Engineer: The target is an AA1-like domain-containing protein from Cyanophyceae: MLLNSQHKIGIFLSCLATTTALNMPIASANPLDFRLHNHTRYTIVRIQVSDSRNTNWGPNLIQGNPLRPGEDTNINFNGPVNWCLFDIKAVFSDGDYGEKYEVNLCQITDFYFNP

The starting antibody Fv is: VH: QVQLQESGPGLVKPSETLSLTCTVSGGSISSSNVFWGWIRQPPGKGLEWIGSIKGSRKKFYNPSLKSRVTISVDTSKNQFSLKMNSMTAADTAVYYCARLLLIRSEHFDMPSMHYLDYWGQGTLVTVSS VL: QSALTQPPSVSGAPGQRVAISCTGSSAGIFRNTKIHWYQQLPRTAPKLLIYGSNKRPSGVPDRFSGSQSGTSASLVITGLQPEDEADYFCQSVEASTDDQVFGTGTKVTVL

Modelled complex:
Amino acid sequence: MLLNSQHKIGIFLSCLATTTALNMPIASANPLDFRLHNHTRYTIVRIQVSDSRNTNWGPNLIQGNPLRPGEDTNINFNGPVNWCLFDIKAVFSDGDYGEKYEVNLCQITDFYFNP
Amino acid sequence: QVQLQESGPGLVKPSETLSLTCTVSGGSISSSNVFWGWIRQPPGKGLEWIGSIKGSRKKFYNPSLKSRVTISVDTSKNQFSLKMNSMTAADTAVYYCARLLLIRSEHFDMPSMHYLDYWGQGTLVTVSS
Amino acid sequence: QSALTQPPSVSGAPGQRVAISCTGSSAGIFRNTKIHWYQQLPRTAPKLLIYGSNKRPSGVPDRFSGSQSGTSASLVITGLQPEDEADYFCQSVEASTDDQVFGTGTKVTVL
Repeated sequence: MLLNSQHKIGIFLSCLATTTALNMPIASANPLDFRLHNHTRYTIVRIQVSDSRNTNWGPNLIQGNPLRPGEDTNINFNGPVNWCLFDIKAVFSDGDYGEKYEVNLCQITDFYFNP
Repeated sequence: QVQLQESGPGLVKPSETLSLTCTVSGGSISSSNVFWGWIRQPPGKGLEWIGSIKGSRKKFYNPSLKSRVTISVDTSKNQFSLKMNSMTAADTAVYYCARLLLIRSEHFDMPSMHYLDYWGQGTLVTVSS
Repeated sequence: QSALTQPPSVSGAPGQRVAISCTGSSAGIFRNTKIHWYQQLPRTAPKLLIYGSNKRPSGVPDRFSGSQSGTSASLVITGLQPEDEADYFCQSVEASTDDQVFGTGTKVTVL
């Protein structure tokens, strides 16, 4: 898979808010909320997500809860939405890391770390 | 081939503001997988990172200098700039601009590894009354 | 205080092997990602020599090699040449902040 995120889901967001309980992901209270997936074979120990206009990365959103191979976690936001572009950083237990800039969180519900 | 060239005054008075500009040629300053940085080297001493910028938005500053440093981008001129307030004799150094390259992580398909693959020639800035 | 410590100098005769260490400060708990190396010839700007701990850019001779284990890294020059006389700096990034950190520098002297 060439992309790190599920793109082109804007129509999907408007349809999914109301429907099935059996396979429904956790309902989003904020349009920016998304689920993070570790599809790598390495453990992620830090996840930082910041508004693309910010000069720093902010806090580790998975402090104390490493995201092991094959695991996923919810990233939740508070407050009104006035900006959609965010930067995402993941740090692995061996110190390797990756950064993706200007991810449109208004248009995705899932973000994937793929090998 | 990307090339970087520093420009600005070689002499600055104590307490004044240093202003330097780096002109980028052979590549776009708006390129998505790079940062643009400033590094300095006092005569006979080691290298010190001042700060870096991606586009006009994401900025990182050396914590010891953060209170007096501003880095900015002028995309229309393909340039980025350094301002450093309250200069003292301890700020006398050769100032370099550089490109910080992001390449694919070893573990997954996202950019990683901030290293400096192109450097300007450097410009000596002396702080003297 | 985060720092990368290098020996101030090393020396060798032409054809010999020299090694330069780069170690993170135990007090700074420097969580290095990968170590990069720069060569600075006299009166010139630094030039990238090794990136990603052990990778050589195009144009760097294979007598330069790098390795890394934990918070320590090494640059090795085999078959030392007179033109290798320079200052060598290691560099890393603090992964949580993207802060750039340079080593203290090592002067290599060719005898």

Where do they meet?

Analyst: Mainly along the target's strands. CDR-H3 covers Phe92, Asp94 through Lys100, and Phe113. CDR-H2 reaches Trp57, Asp87 and Glu102, while CDR-L3 meets Arg46 and Lys89. Antibody residues carry H: or L:, numbered sequentially along each chain; target residues have no prefix. All structures and binding outcomes here are computed, not measured.

Engineer: In which direction do H:His107Asp and L:Ser96Gln push predicted binding?

Analyst: Sharply downward, with no reliable pose. In the parent sequence, H:His107 hydrogen-bonds to Asp94 and Asp96, and L:Ser96 rests against Arg46. An aspartate beside two others may be repelled, though neither mutation is tested alone.

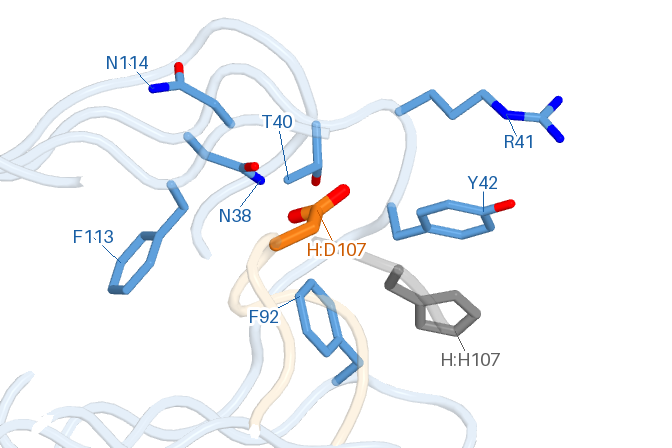
H:His107Asp on the parent's pose near Tyr42, Phe92 and Phe113, with the old side chain gray, the new orange and target residues blue. Here and below, any dashes link polar atoms that lie close in one sampled model; the text goes by what most predictions agree on, which may be fewer bonds.

Engineer: Will the target be bound less tightly after H:Arg57Gly, H:Leu102Lys, L:Val93Pro and L:Asp98Glu?

Analyst: Yes, far less tightly in the prediction, and the docking is uncertain. Glycine cannot keep H:Arg57's salt bridge to Glu102, and glutamate may overshoot L:Asp98's partners, Lys89 and Trp57. The other two positions only graze the target. The starting sequence stays.

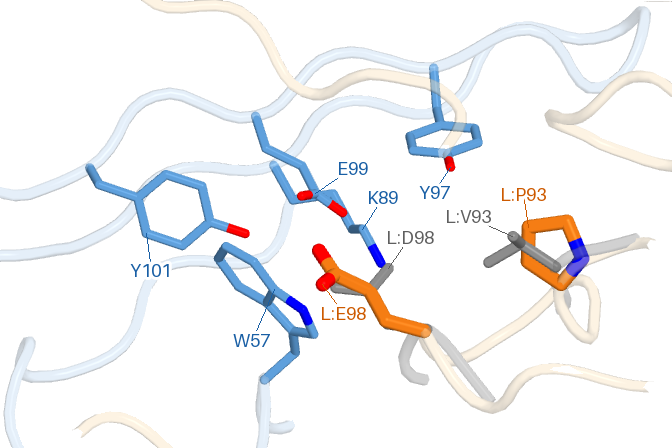
L:Asp98Glu and L:Val93Pro on the parent's pose, with Trp57, Lys89 and Tyr97.

Engineer: Could H:Arg57Tyr weaken the interaction?

Analyst: Unlikely; it is predicted to strengthen it. This CDR-H2 position trades its salt bridge for packing against Ser52, Arg53, Trp83 and Glu102, suggesting that a broad ring suits the patch better than a charge. This mutant becomes the parent sequence.

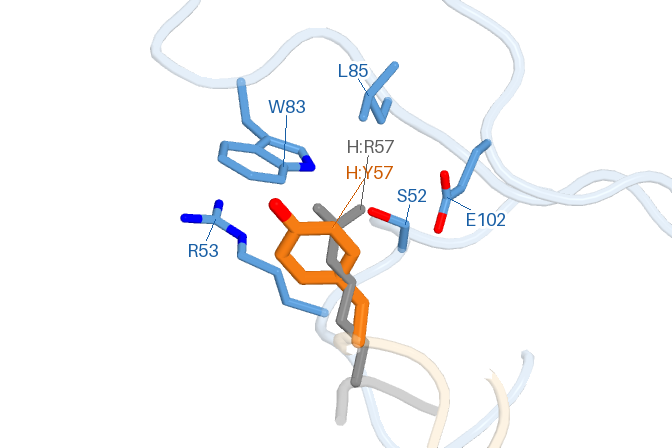
H:Arg57Tyr with Ser52, Arg53, Trp83 and Glu102.

Engineer: What is the expected binding outcome of H:Tyr57Met with L:Ala95Phe?

Analyst: Probably much diminished binding. Methionine keeps Arg53 and Trp83 but loses Ser52 and Glu102. L:Phe95 loses alanine's contact with Tyr97, and neighboring L:Ser96 lets go of Arg46 and Gln48, perhaps displaced by the added bulk. Both mutations are dropped.

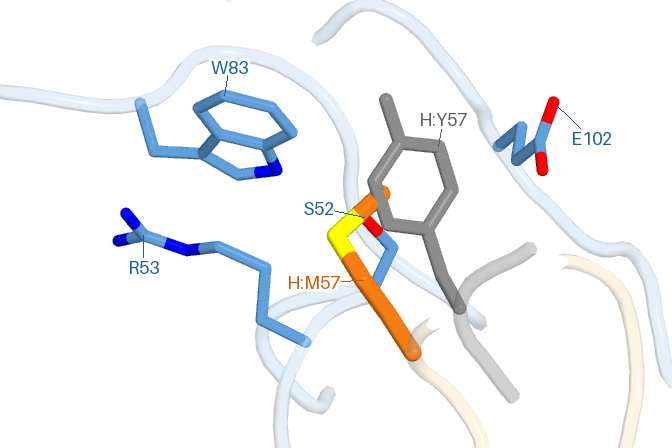
H:Tyr57Met with Ser52, Arg53, Trp83 and Glu102.

Engineer: How do H:Lys59Arg and H:Pro111Leu change affinity?

Analyst: They raise predicted affinity, and both carry forward. The contacts don't show why: H:Arg59 skims Asn54 and Thr55 as lysine does, and H:Leu111 keeps proline's backbone hydrogen bond with Glu99.

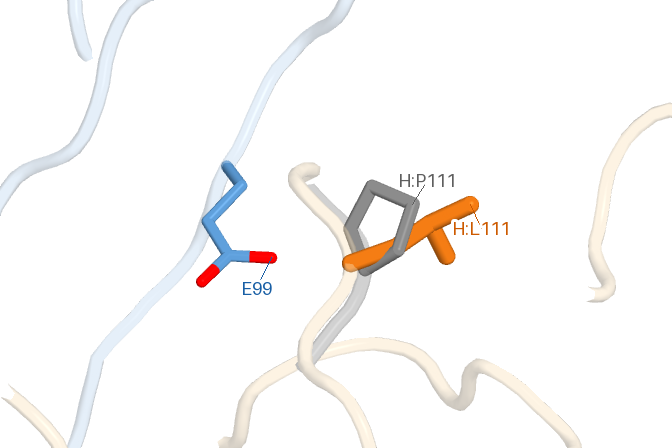
H:Pro111Leu beside Glu99.

Engineer: Which way do H:Phe35Tyr, H:Tyr57Leu, H:Tyr61Asn and L:Asp98Pro move binding?

Analyst: Steeply downward in the model, which settles on no dependable pose. In the parent sequence, H:Phe35 meets Tyr101, H:Tyr57 covers Arg53 and Trp83, and H:Tyr61 touches Thr55. Removing two rings and L:Asp98's salt bridge could all contribute. None is kept.

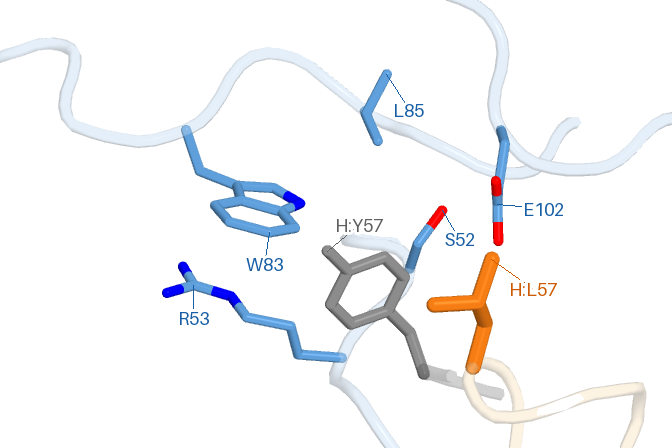
H:Tyr57Leu on the parent's pose, with Ser52, Arg53 and Trp83.

Engineer: Will the target be held less tightly after H:Phe60Leu and L:Asp98Tyr?

Analyst: Yes, weaker binding is predicted. H:Leu60 touches Thr55 instead of Trp57. L:Tyr98 packs against Thr55, Asn56, Trp57 and Tyr101 and hydrogen-bonds to Asp87, but forfeits the Lys89 salt bridge. The new contacts apparently don't repay the losses, so the parent sequence stands.

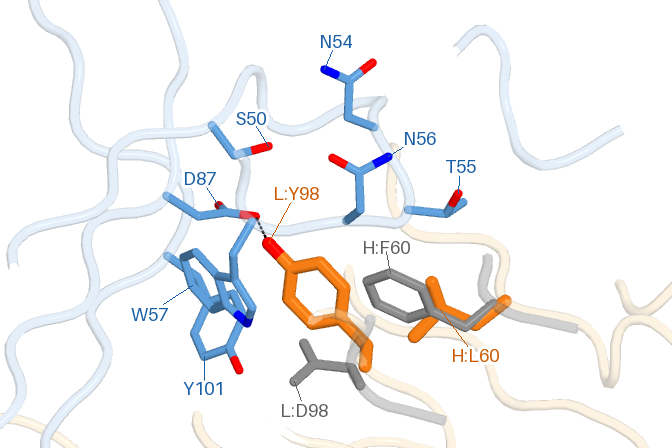
L:Asp98Tyr and H:Phe60Leu near Thr55, Trp57 and Asp87, with the parent laid onto the mutant's pose.

Engineer: Could H:Phe35Asn, H:Leu102Glu, L:Asn32Lys and L:Asp98Asn weaken the interaction?

Analyst: Yes, severely in the prediction, leaving no trustworthy pose. Two hydrophobic side chains near Tyr101 turn polar, L:Asn32 beside Gly95 becomes long and charged, and position L:98 loses the charge that pairs with Lys89. Any could be responsible, and all are discarded.

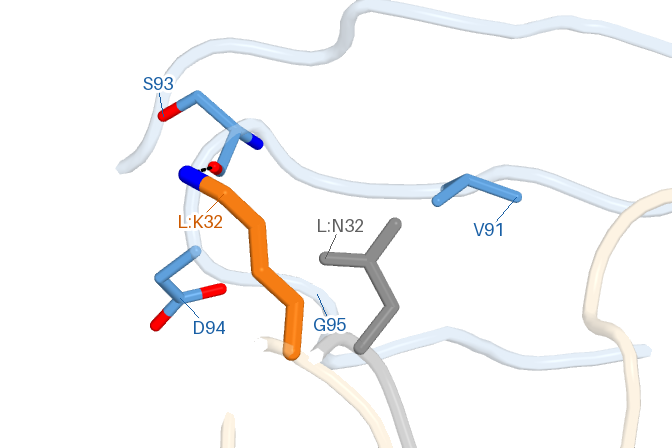
L:Asn32Lys with Val91, Ser93, Asp94 and Gly95.

Engineer: What outcome is expected from H:Lys54Arg, H:His107Arg, L:Asn32Ser and L:Ser96Leu?

Analyst: Probably improved binding. H:Arg107 replaces histidine's hydrogen bonds with salt bridges to Asp94 and Asp96, still packing against Tyr42 and Phe92. H:Arg54 adds a salt bridge to Glu102, L:Ser32 hydrogen-bonds to Asp94's backbone, and L:Leu96 exchanges a backbone bond to Gln48 for contact with Arg46. Matching the target's acidic side chains plausibly helps, but the credit is shared. All four enter the parent sequence.

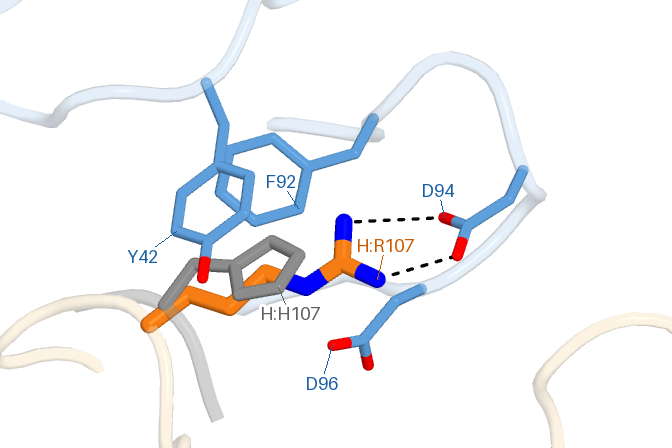
H:His107Arg with Tyr42, Phe92, Asp94 and Asp96.

Engineer: How do H:Lys58Tyr, H:Arg59Leu, H:Arg107Gln and H:Ser112Asp change affinity?

Analyst: Predicted affinity falls greatly, and the model cannot place the antibody with confidence. H:Lys58's salt bridge to Asp87 and H:Arg107's to Asp94 and Asp96 become impossible, while an acid arrives beside Tyr97. Stripping positive charge from opposite an acidic surface is a likely cause. The mutant is set aside.

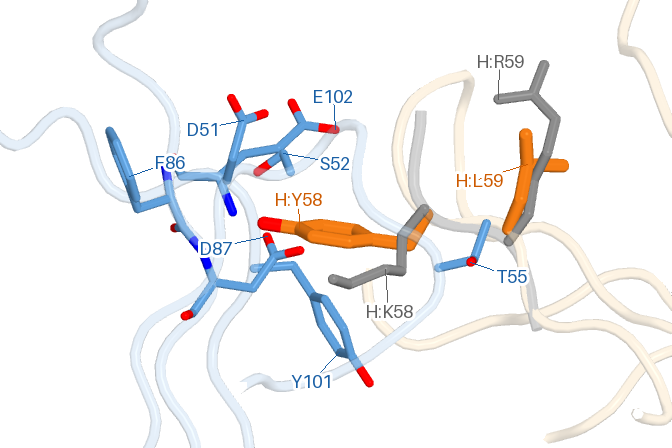
H:Lys58Tyr and H:Arg59Leu on the parent's pose, with Ser52, Thr55, Asp87 and Tyr101.

Engineer: In which direction does L:Phe30Gly push binding?

Analyst: Upward, by prediction, and it is kept. Neither residue holds a lasting target contact, so the effect seems indirect, perhaps through CDR-L1 flexibility. Elsewhere, H:Lys58 gains packing with Ser52, H:Met110 with Phe111 and L:Asp98 with Trp57, while L:Ala95 loses Tyr97.

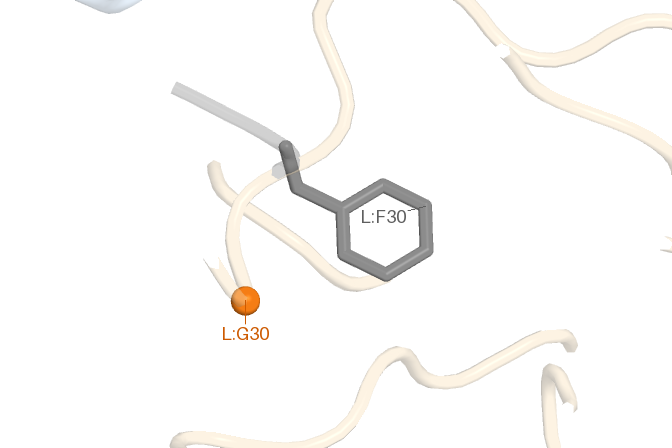
L:Phe30Gly, with the parent laid onto the mutant's pose and no target residue close enough to draw.

Engineer: Will the target be bound less tightly after H:Leu102Met?

Analyst: No, about equally tightly in the model. Leucine brushes Glu99 and Tyr101, and methionine packs against Tyr101, apparently without real benefit. The parent sequence retains leucine.

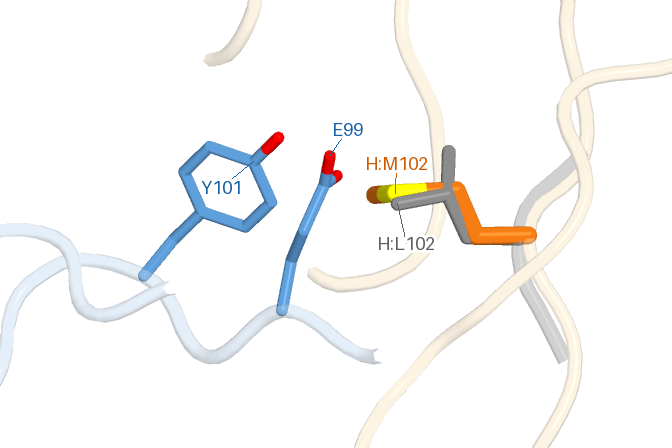
H:Leu102Met with Glu99 and Tyr101.

Engineer: Could H:Phe60Tyr and H:Arg104Gly weaken the interaction?

Analyst: Yes, a large loss is predicted. H:Tyr60 gains a hydrogen bond to Trp57 but leaves Thr55, and neighboring contacts from H:Lys58 to Ser52 and Tyr101 vanish. H:Gly104 loses arginine's hydrogen bond to Pro115's backbone and may loosen CDR-H3. Neither carries forward.

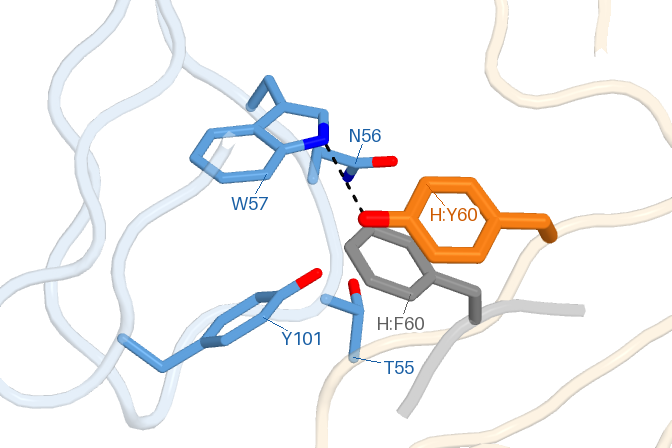
H:Phe60Tyr with Thr55, Asn56, Trp57 and Tyr101.

Engineer: What is the expected binding outcome of H:Phe35Trp?

Analyst: Probably improved binding, and it is adopted. This CDR-H1 position goes from packing against Tyr101 to hydrogen-bonding with it, presumably through the indole NH. CDR-H2 also gains contacts along Thr55 to Trp57, which may offset losing H:Arg54's salt bridge and H:Tyr57's contact with Trp83.

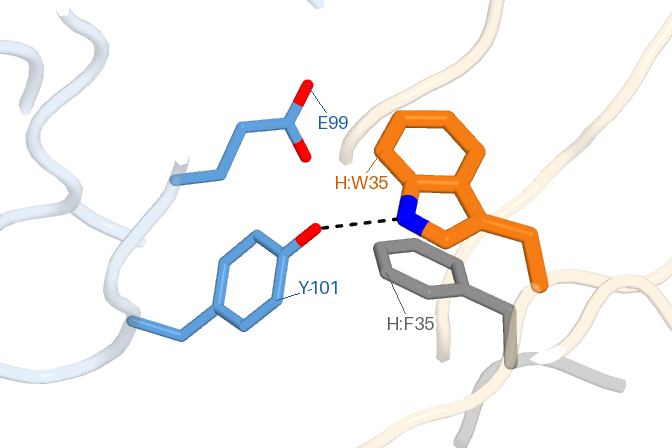
H:Phe35Trp with Glu99 and Tyr101.

Engineer: Which sequence comes out best overall?

Analyst: That mutant, with a confidently modeled interface and far better predicted binding than the start: VH: QVQLQESGPGLVKPSETLSLTCTVSGGSISSSNVWWGWIRQPPGKGLEWIGSIRGSYKRFYNPSLKSRVTISVDTSKNQFSLKMNSMTAADTAVYYCARLLLIRSERFDMLSMHYLDYWGQGTLVTVSS VL: QSALTQPPSVSGAPGQRVAISCTGSSAGIGRSTKIHWYQQLPRTAPKLLIYGSNKRPSGVPDRFSGSQSGTSASLVITGLQPEDEADYFCQSVEALTDDQVFGTGTKVTVL

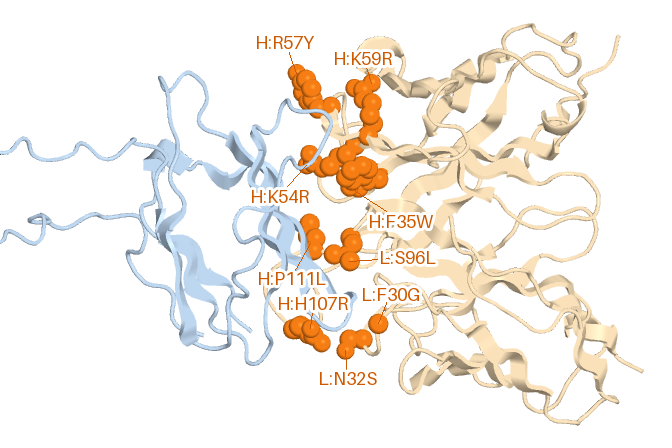
The final complex, target pale blue and antibody pale orange, with side chains that differ from the start as orange spheres.

Engineer: What does this target want from a binder?

Analyst: The predictions favor a hydrophobic center flanked by complementary charges. H:Phe108 and H:Met110 cover the strands around Phe92, Gly98 and Phe113, with nearby backbone bonds to Tyr97, Glu99 and Asn114, though neither residue is varied. H:Arg107 faces Asp94 and Asp96, H:Lys58 faces Asp87, and L:Asp98 faces Lys89.

Single mutations support tryptophan at H:35, tyrosine at H:57 and glycine at L:30, while H:102 accepts leucine or methionine.

The predictions disfavor acids near Asp94 and Asp96, removing those salt bridges, bulk at L:95, and replacing H:Phe60 or H:Arg104. These warnings all come from combined mutations, so each is tentative.